Fitting a nanobody to a DUF6922 domain

The site on this DUF6922 domain-containing protein from the Patescibacteria group mixed aromatic and sulfur-bearing side chains with lysines, an aspartate and polar loop backbone. A binder had to cover the greasy patches while leaving the polar groups with partners. All structures and binding effects described here were inferred by computation, and none was observed experimentally.

Target sequence: MNKIKEKQNFKKTFPRIPENWQGILWSCNIKKLDWEKDKNYIIHQVLMYGDLNDIALLFKIYSKKEMREVFKKKPMKIYTPQTFNFIKKIILGIRDKSLSPEKYVKTLY

Starting nanobody: QVQLQESGGGLVQPGGSLRLSCAASGFTISDYSMGWFRQAPGKEREFVAASFKIDGELNYADSVKGRFTISTDNAKNTVYLQMNSLNSGDTAVYYCAAQRLTLRRGSYAPLMQYWGQGTQVTVSS

This is the structural model for those sequences.
Amino acid sequence: MNKIKEKQNFKKTFPRIPENWQGILWSCNIKKLDWEKDKNYIIHQVLMYGDLNDIALLFKIYSKKEMREVFKKKPMKIYTPQTFNFIKKIILGIRDKSLSPEKYVKTLY
Amino acid sequence: QVQLQESGGGLVQPGGSLRLSCAASGFTISDYSMGWFRQAPGKEREFVAASFKIDGELNYADSVKGRFTISTDNAKNTVYLQMNSLNSGDTAVYYCAAQRLTLRRGSYAPLMQYWGQGTQVTVSS
């Protein structure tokens, strides 16, 4: 019986996480990361630390809807004020004022 | 209050060595992934080295492999970067970073990320 194999065969296929992302996803060994299980970490780290090409790759993996949902529903306090505003307004197109910067913008002190 | 303070930077000749230190206060480094980054003038901040909390593995940027070594001293709550065979491309402000991770439902969930103030390394003849 191939019940487990059939479920795996119907899973979305993902590329390997790029080796040059180890510096972006710097707090984990990328060889042990999973695109679906670690989606929240991957999205936020790449949005904060990636360049535009890295963000473009992110959109090849995740839909804009998924990206918006992670950003809104699973905030992480890792952003500078400038990057938070850029990601929210320009990259994700979130225009309402419902998102509070306090859940995203870190303070060094 | 969490603080990371880098030290050990300075002026060094090409081919020389320096050891950077990053003393942590307000948290225990053994609970964190620790990393080193650098930023040269007019360039983006780039990854240098990391010590991963979850598996204890070390990772290095290709540009520093074989020349730089990250290490930790948990008793002193300090992370180090030994830099050997320095060249002009290594001139930068070097930053220490810490990020706490937990596994939640089999996936990583970063809680907080901290950065030091930086220490200048200048390699010139």
């Amino acid at each position: 019986m191939n019940k487990i194999k059939e479920k795996q065969n119907f899973k979305k296929t993902f590329p390997r996480i790029p080796e040059n992302w180890q510096g972006i996803l710097w707090s984990c060994n990328i060889k042990k990361l999973d695109w679906e299980k670690d989606k929240n970490y991957i999205i936020h780290q790449v949005l904060m630390y990636g360049d535009l090409n890295d963000i473009a790759l992110l959109f090849k993996i995740y839909s804009k809807k998924e990206m918006r949902e992670v950003f809104k529903k699973k905030p992480m306090k890792i952003y500078t004020p400038q990057t938070f505003n850029f990601i929210k307004k320009i990259i994700l197109g979130i225009r309402d004022k419902s998102l509070s910067p306090e859940k995203y913008v870190k303070t060094l002190y | 209050q969490v603080q990371l303070q880098e030290s050990g930077g300075g002026l060094v000749q090409p081919g020389g060595s320096l050891r950077l230190s990053c003393a942590a206060s307000g948290f225990t480094i053994s609970d964190y992934s620790m990393g080193w980054f650098r930023q040269a003038p007019g360039k983006e901040r780039e990854f240098v080295a990391a010590s991963f909390k979850i598996d204890g593995e070390l990772n290095y940027a290709d540009s520093v492999k074989g020349r730089f070594t990250i290490s930790t001293d948990n008793a002193k709550n300090t992370v180090y970067l030994q830099m050997n065979s320095l060249n002009s491309g290594d001139t930068a402000v070097y930053y220490c970073a810490a990020q706490r991770l937990t596994l939640r439902r089999g996936s990583y969930a970063p809680l907080m990320q901290y950065w030091g103030q930086g220490t200048q390394v200048t390699v010139s003849s």

Numbering runs sequentially along each chain, without an antibody scheme. Every mutation was in the nanobody, and each variant was made from and compared with the incumbent, the best design up to that point.

The first variant changed Ser33 to Arg and Ser107 to Thr. The serines had hydrogen-bonded to the target backbone at Ser27 and Lys37, respectively. The pair was predicted to weaken binding. No reliable pose emerged; larger side chains may have crowded these close backbone contacts.

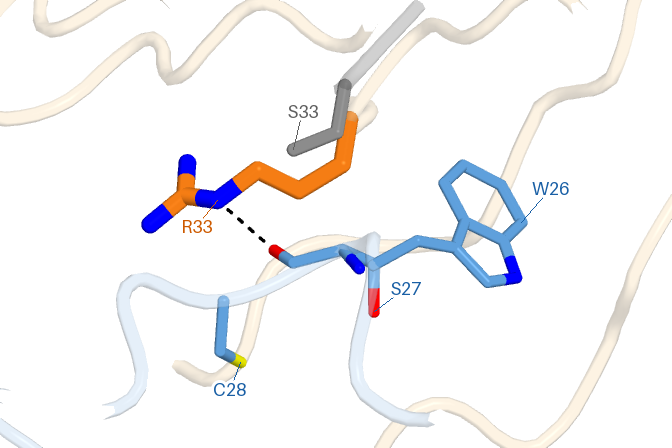
Ser33 to Arg beside target Trp26, Ser27 and Cys28, with the old side chain gray, the new one orange and target residues blue. Here and below, any dashes link polar atoms that lie close in one sampled model; some don't hold up in repeat predictions, and the text doesn't count them.

Gly35, in CDR1, only grazed target Trp26. Changing it to Val was predicted to leave binding about the same, and the starting design stayed. Val35 and framework Trp115 packed on the indole, but nanobody Phe47 came off it, suggesting an even trade.

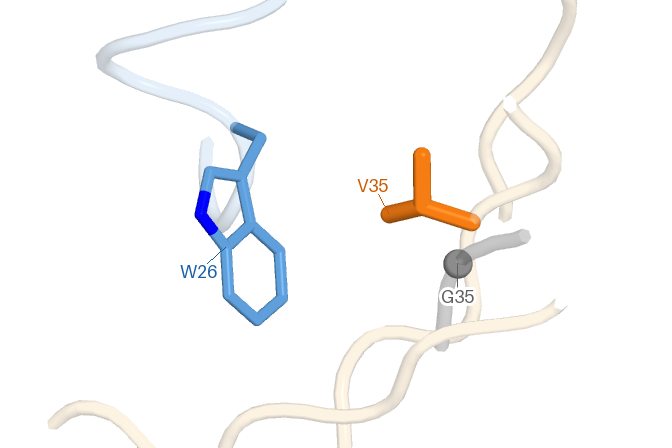
Gly35 to Val beside target Trp26.

Leu101 to Val shortened a CDR3 side chain that lay against target Ser27, Cys28 and Tyr41. This was predicted to strengthen binding, and it became the incumbent. Valine kept only Cys28, while nanobody Asp55 gained packing on target Lys32. The smaller residue may have let the loops settle, though the contacts alone did not explain the gain.

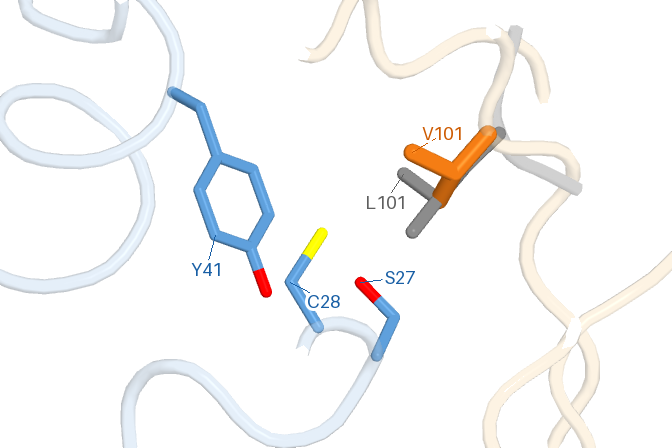
Leu101 to Val with target Ser27, Cys28 and Tyr41.

Phe52 to His was paired with Gly106 to Phe. Phe52, in CDR2, had covered target Gln22 and Ser27 through Asn29; Gly106 had just brushed target Lys37. Little change in binding was expected, and neither was kept. His52 hydrogen-bonded to the target backbone at Trp26 and Asn29, but Phe106 found no steady partner and nanobody Tyr108 lost its backbone bond to target Asp38, perhaps cancelling the benefit.

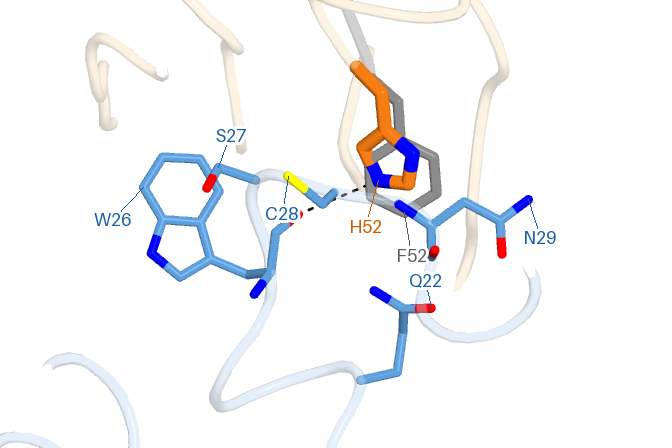
Phe52 to His with target Gln22 and Trp26 through Asn29.

Asp55 to Thr, Gln99 to Met, Tyr108 to Arg and Pro110 to Tyr came together. On the target, Asp55 had formed a salt bridge with Lys32, Gln99 had hydrogen-bonded to Ser27, Tyr108 had lain across Cys28, Lys32, Leu33 and Asp38, and Pro110 had touched Tyr41 and Met76. The set was predicted to destabilize the complex severely. No dependable pose remained, plausibly because several polar pairings were removed at once.

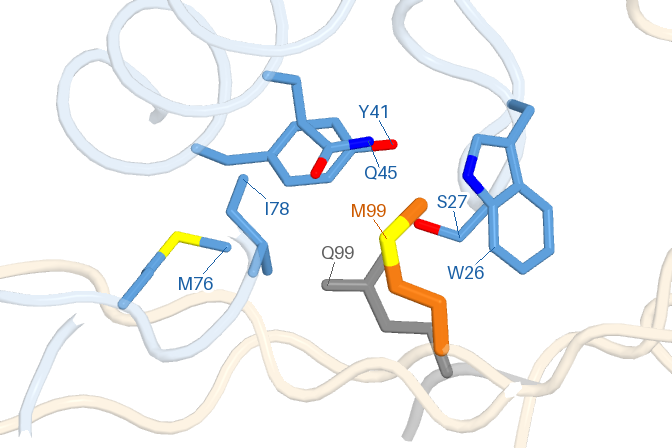
Gln99 to Met, laid onto the earlier pose, near target Trp26, Ser27 and Gln45.

Another variant combined Phe52 to Val, replacing the ring over target Gln22 and Ser27 through Asn29, with Leu111 to Val, at a position without steady contact. These were expected to help, and both were carried forward. Val52 retained target Ser27 and Cys28, Val111 reached target Met76, and nanobody Gln99 gained a hydrogen bond to target Gln45. Less bulk may have allowed closer seating, but the credit could not be divided.

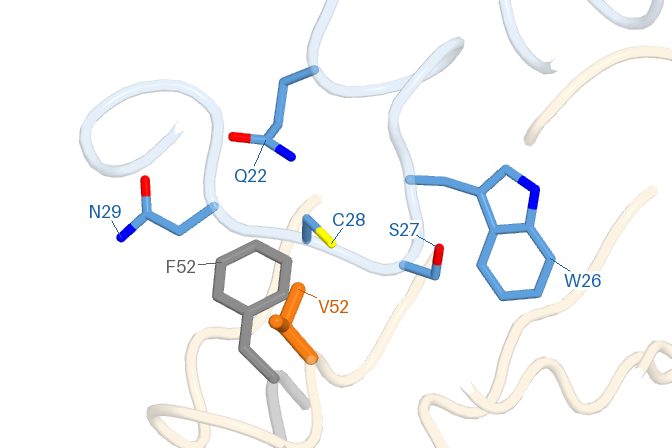
Phe52 to Val with target Gln22 and Trp26 through Asn29.

Gly35 to Val was tried alone on this incumbent, where the glycine still scarcely met target Trp26. It was predicted to weaken binding sharply. The model gave no trustworthy pose. Since the same mutation had been neutral before, room for valine apparently depended on the rest of the nanobody.

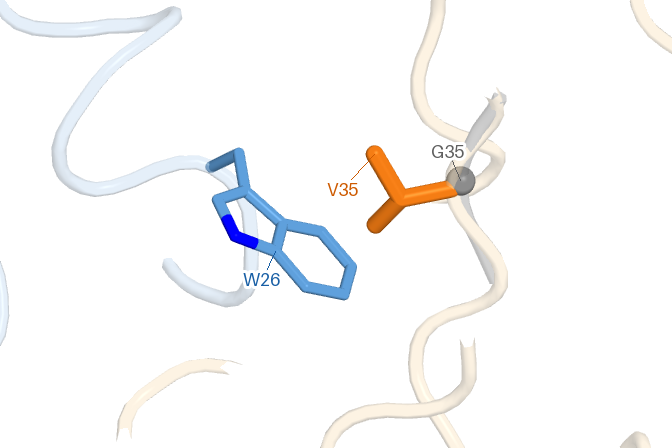
Gly35 to Val, laid onto the earlier pose, beside target Trp26.

Ser33 to Arg was then joined with Tyr108 to Phe. The serine had bonded to the backbone of target Ser27, and the tyrosine had packed on target Cys28, Leu33, Asp38 and Tyr41. This combination was expected to hurt badly. With no convincing pose, the arginine's bulk and the missing hydroxyl both remained suspects.

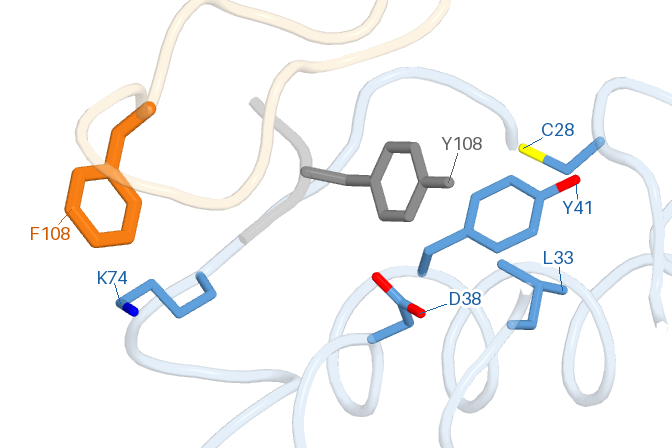
Tyr108 to Phe, laid onto the earlier pose, near target Cys28, Leu33, Asp38 and Tyr41.

Val52 to Ile and Pro110 to Leu altered a residue resting on target Ser27 and Cys28 and one that now lacked a steady partner. Together they were predicted to stabilize the complex, giving a new incumbent. Ile52 extended to target Asn29, Leu110 packed on target Tyr41, Met76 and Ile78, and backbone hydrogen bonds to target Lys37 and Asp38 formed. Added nonpolar coverage was a likely reason.

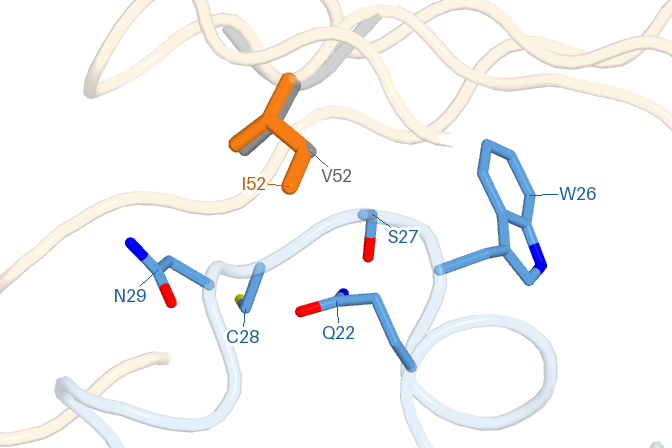
Val52 to Ile with target Gln22 and Trp26 through Asn29.

Gly35 to Val and Ala98 to Phe enlarged two residues on the fringe of target Trp26. A large loss of binding was predicted. Val35 packed on the indole and Phe98 hardly reached it, while nanobody Ala50 and Ala97 lost their contact with it, as though the ring had been nudged from its seat.

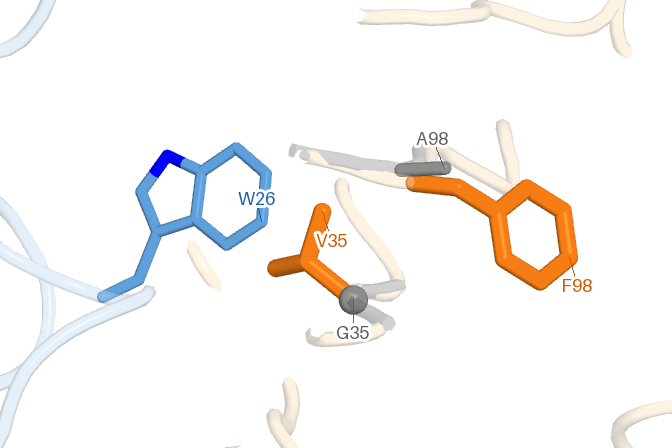
Gly35 to Val and Ala98 to Phe around target Trp26.

Gly35 to Val was next coupled with Arg105 to Gly; the glycine had skimmed target Trp26, and the arginine had no steady contact. Binding was predicted to weaken greatly. Gly105 remained unengaged. Val35 met Trp26, but nanobody Phe47 left it and Ser33 lost its bond to target Ser27, suggesting a disturbed fit around that loop.

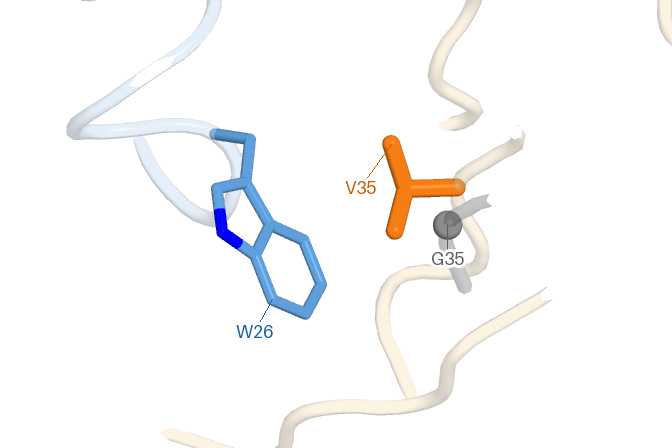
Gly35 to Val next to target Trp26.

One variant carried Ile52 to Leu, Val101 to Leu, Arg105 to Gly and Leu110 to Pro. On the target, Ile52 had covered Ser27 through Asn29, Val101 Cys28, and Leu110 Tyr41, Met76 and Ile78; Arg105 was free. The changes were expected to hurt considerably. Leu52 kept the same partners, but Leu101 swapped Cys28 for Tyr41 and Pro110 held only Met76. Undoing earlier accepted mutations probably contributed.

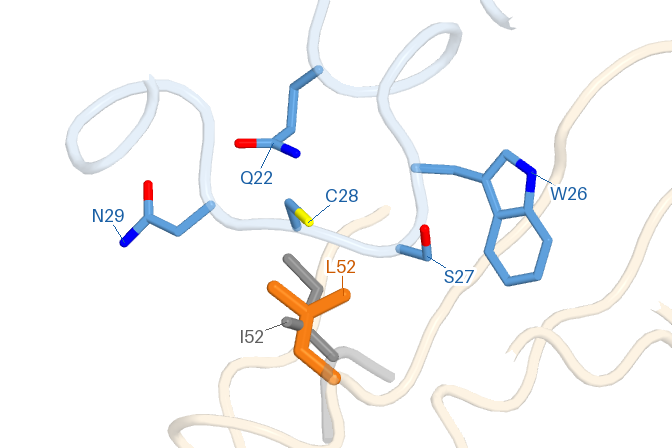
Ile52 to Leu with target Gln22 and Trp26 through Asn29.

Ser33 to Arg, Ala97 to Thr, Ala98 to Val and Tyr114 to Ile followed. Ser33 had bonded to target Ser27, Ala97 had packed on target Trp26 with Ala98 at its edge, and Tyr114 had touched target Lys106. They were predicted to destabilize the complex markedly. Arg33 bonded to the Trp26 backbone instead, Thr97 stayed on the ring, and Ile114 nearly lost Lys106. Crowding around the tryptophan was one possible cause.

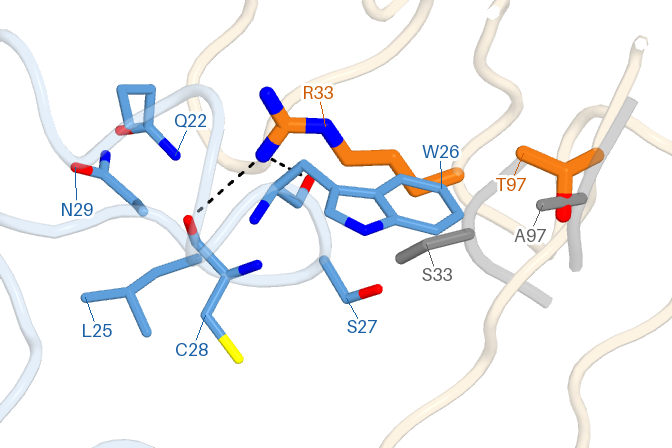
Ser33 to Arg and Ala97 to Thr near target Trp26, Ser27 and Cys28.

Ala98 to Phe, at the margin of target Trp26, was combined with Tyr114 to Phe, at the contact with target Lys106. The prediction was for stronger binding, and this became the incumbent. Phe98 still barely met Trp26, but Phe114 and framework Val2 and Leu4 packed on target Tyr109. This new hydrophobic patch plausibly explained the gain, although neither mutation was tested alone.

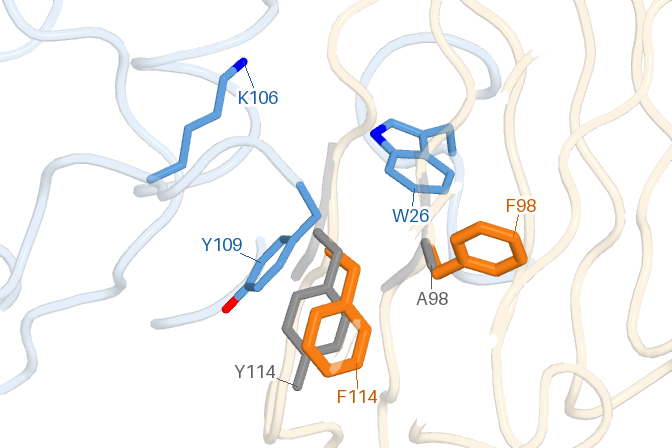
Tyr114 to Phe and Ala98 to Phe with target Trp26, Lys106 and Tyr109.

Gln99 to Leu and Tyr108 to Leu replaced a glutamine hydrogen-bonded to target Ser27 and Gln45 and a ring packed on target Cys28, Leu33 and Asp38. A steep drop in binding was predicted. No credible pose was found. Leucine could supply neither the amide's hydrogen bonds nor a flat aromatic face, and either loss might have mattered.

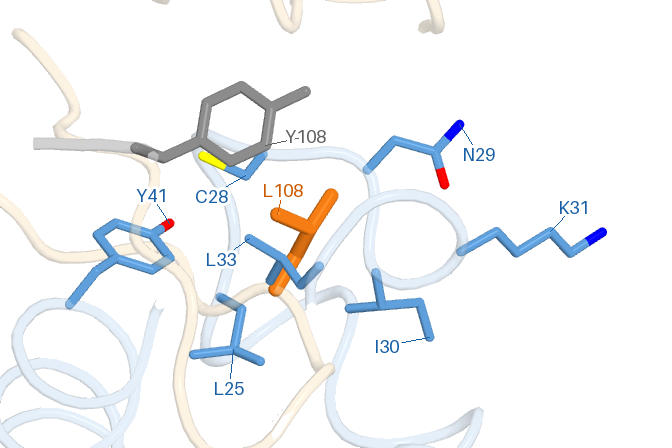
Tyr108 to Leu, laid onto the earlier pose, near target Cys28, Leu33 and Tyr41.

Ile29 to Val changed a CDR1 residue with no steady contact, alongside Leu110 to Pro, where leucine touched target Met76. These were expected to hurt substantially. Neither new residue engaged the target, and nanobody Gln99 lost its bond to target Gln45. Proline may have cost reach and shifted CDR3.

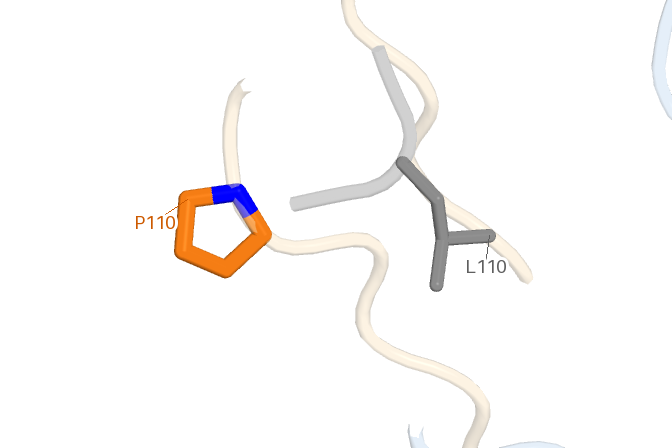
Leu110 to Pro, with the old binder laid onto the new pose and no target residue close enough to draw.

Ala50 to Met, Phe98 to Trp, Ser107 to Gly and Tyr108 to Phe were made together. On the target, Ala50 had packed on Trp26, Phe98 had grazed it, Ser107 had brushed Lys37 and Asp38, and Tyr108 had covered Cys28, Leu33 and Asp38. The complex was predicted to be strongly destabilized. No pose could be trusted, so crowding at Trp26 and loss of the hydroxyls could not be told apart.

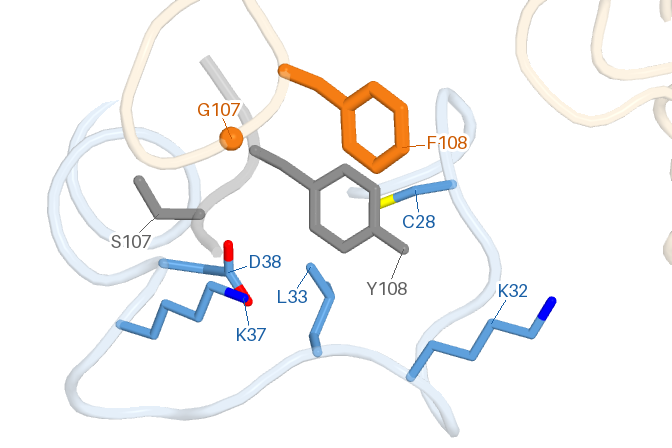
Tyr108 to Phe and Ser107 to Gly near target Cys28, Leu33, Lys37 and Asp38.

Gly35 to Val, Arg105 to Gly, Tyr108 to His and Val111 to Gly formed another set. Gly35 had bordered target Trp26, Tyr108 had lain on target Cys28, Leu33 and Asp38, and the others had no steady partners. This variant was predicted to strengthen binding and took over as incumbent. His108 kept the tyrosine's contacts, reached target Lys32 and added a side-chain hydrogen bond to Asp38. The Gly105 backbone bonded to target Lys37, and Val35 packed on Trp26. Because the mutations at 35 and 105 had fared poorly together before, the histidine or the flexibility of Gly111 may have made the difference.

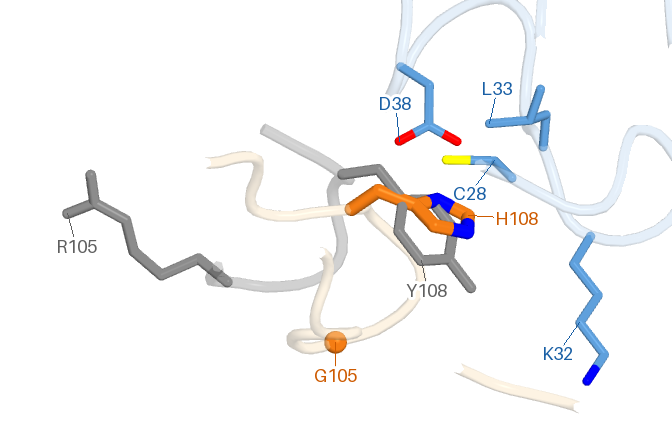
Tyr108 to His and Arg105 to Gly with target Cys28, Lys32, Leu33 and Asp38.

Ala50 to Leu and Asn59 to Tyr enlarged CDR2 residues that grazed target Trp26 and packed on target Gln22, respectively. They were expected to hurt a great deal. Tyr59 stayed on Gln22 and Leu50 reached Trp26, but nanobody Phe47 lost the indole and Arg45 lost target Met48, suggesting that the added bulk displaced framework contacts.

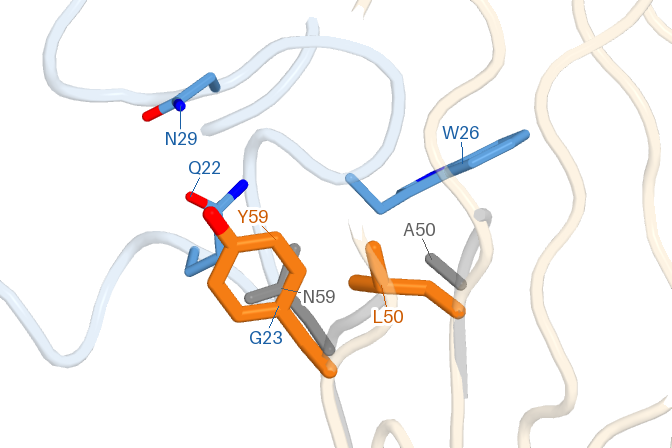
Ala50 to Leu and Asn59 to Tyr near target Gln22, Gly23 and Trp26.

The best design overall was therefore the His108 variant, which also differed from the start by Val35, Ile52, Phe98, Val101, Gly105, Leu110, Gly111 and Phe114. It had a confidently modelled interface and was predicted to bind far more strongly than the starting nanobody.

Final nanobody: QVQLQESGGGLVQPGGSLRLSCAASGFTISDYSMVWFRQAPGKEREFVAASIKIDGELNYADSVKGRFTISTDNAKNTVYLQMNSLNSGDTAVYYCAFQRVTLRGGSHALGMQFWGQGTQVTVSS

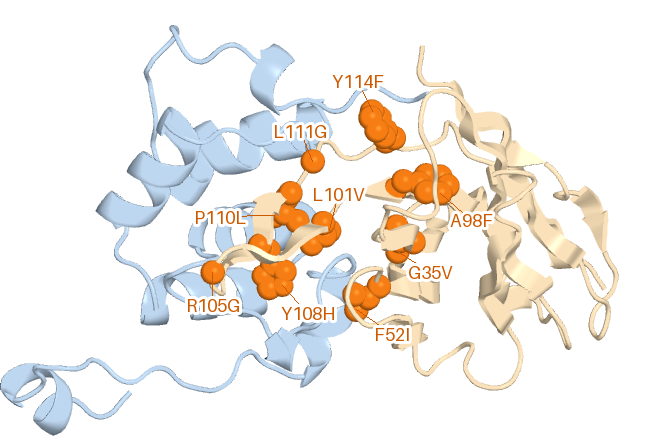
The final complex, with the target pale blue, the binder pale orange and side chains that differ from the start as orange spheres.

The predictions favored a snug pocket for target Trp26, lined by nanobody Phe37, Phe47, Ala97, Gln99 and Trp115, with Val35 acceptable only in some backgrounds. Along target Ser27 to Asn29, they favored a small hydrogen-bonding Ser33 and compact, branched side chains at nanobody positions 52 and 101. The best design kept Asp55 against target Lys32 and the amide of Gln99 against Ser27, and placed a polar ring, His108, by target Asp38. At the edges, the preferred designs set Leu110 near target Tyr41 and Phe114 on target Tyr109.

The predictions disfavored variants with arginine at nanobody position 33, larger residues at 50, nonpolar replacements at 99 or 108, or a return to proline at 110. All of these came with other mutations, so they remained cautions rather than isolated effects. Above all, a new contact with target Trp26 was not expected to help when it displaced an existing one.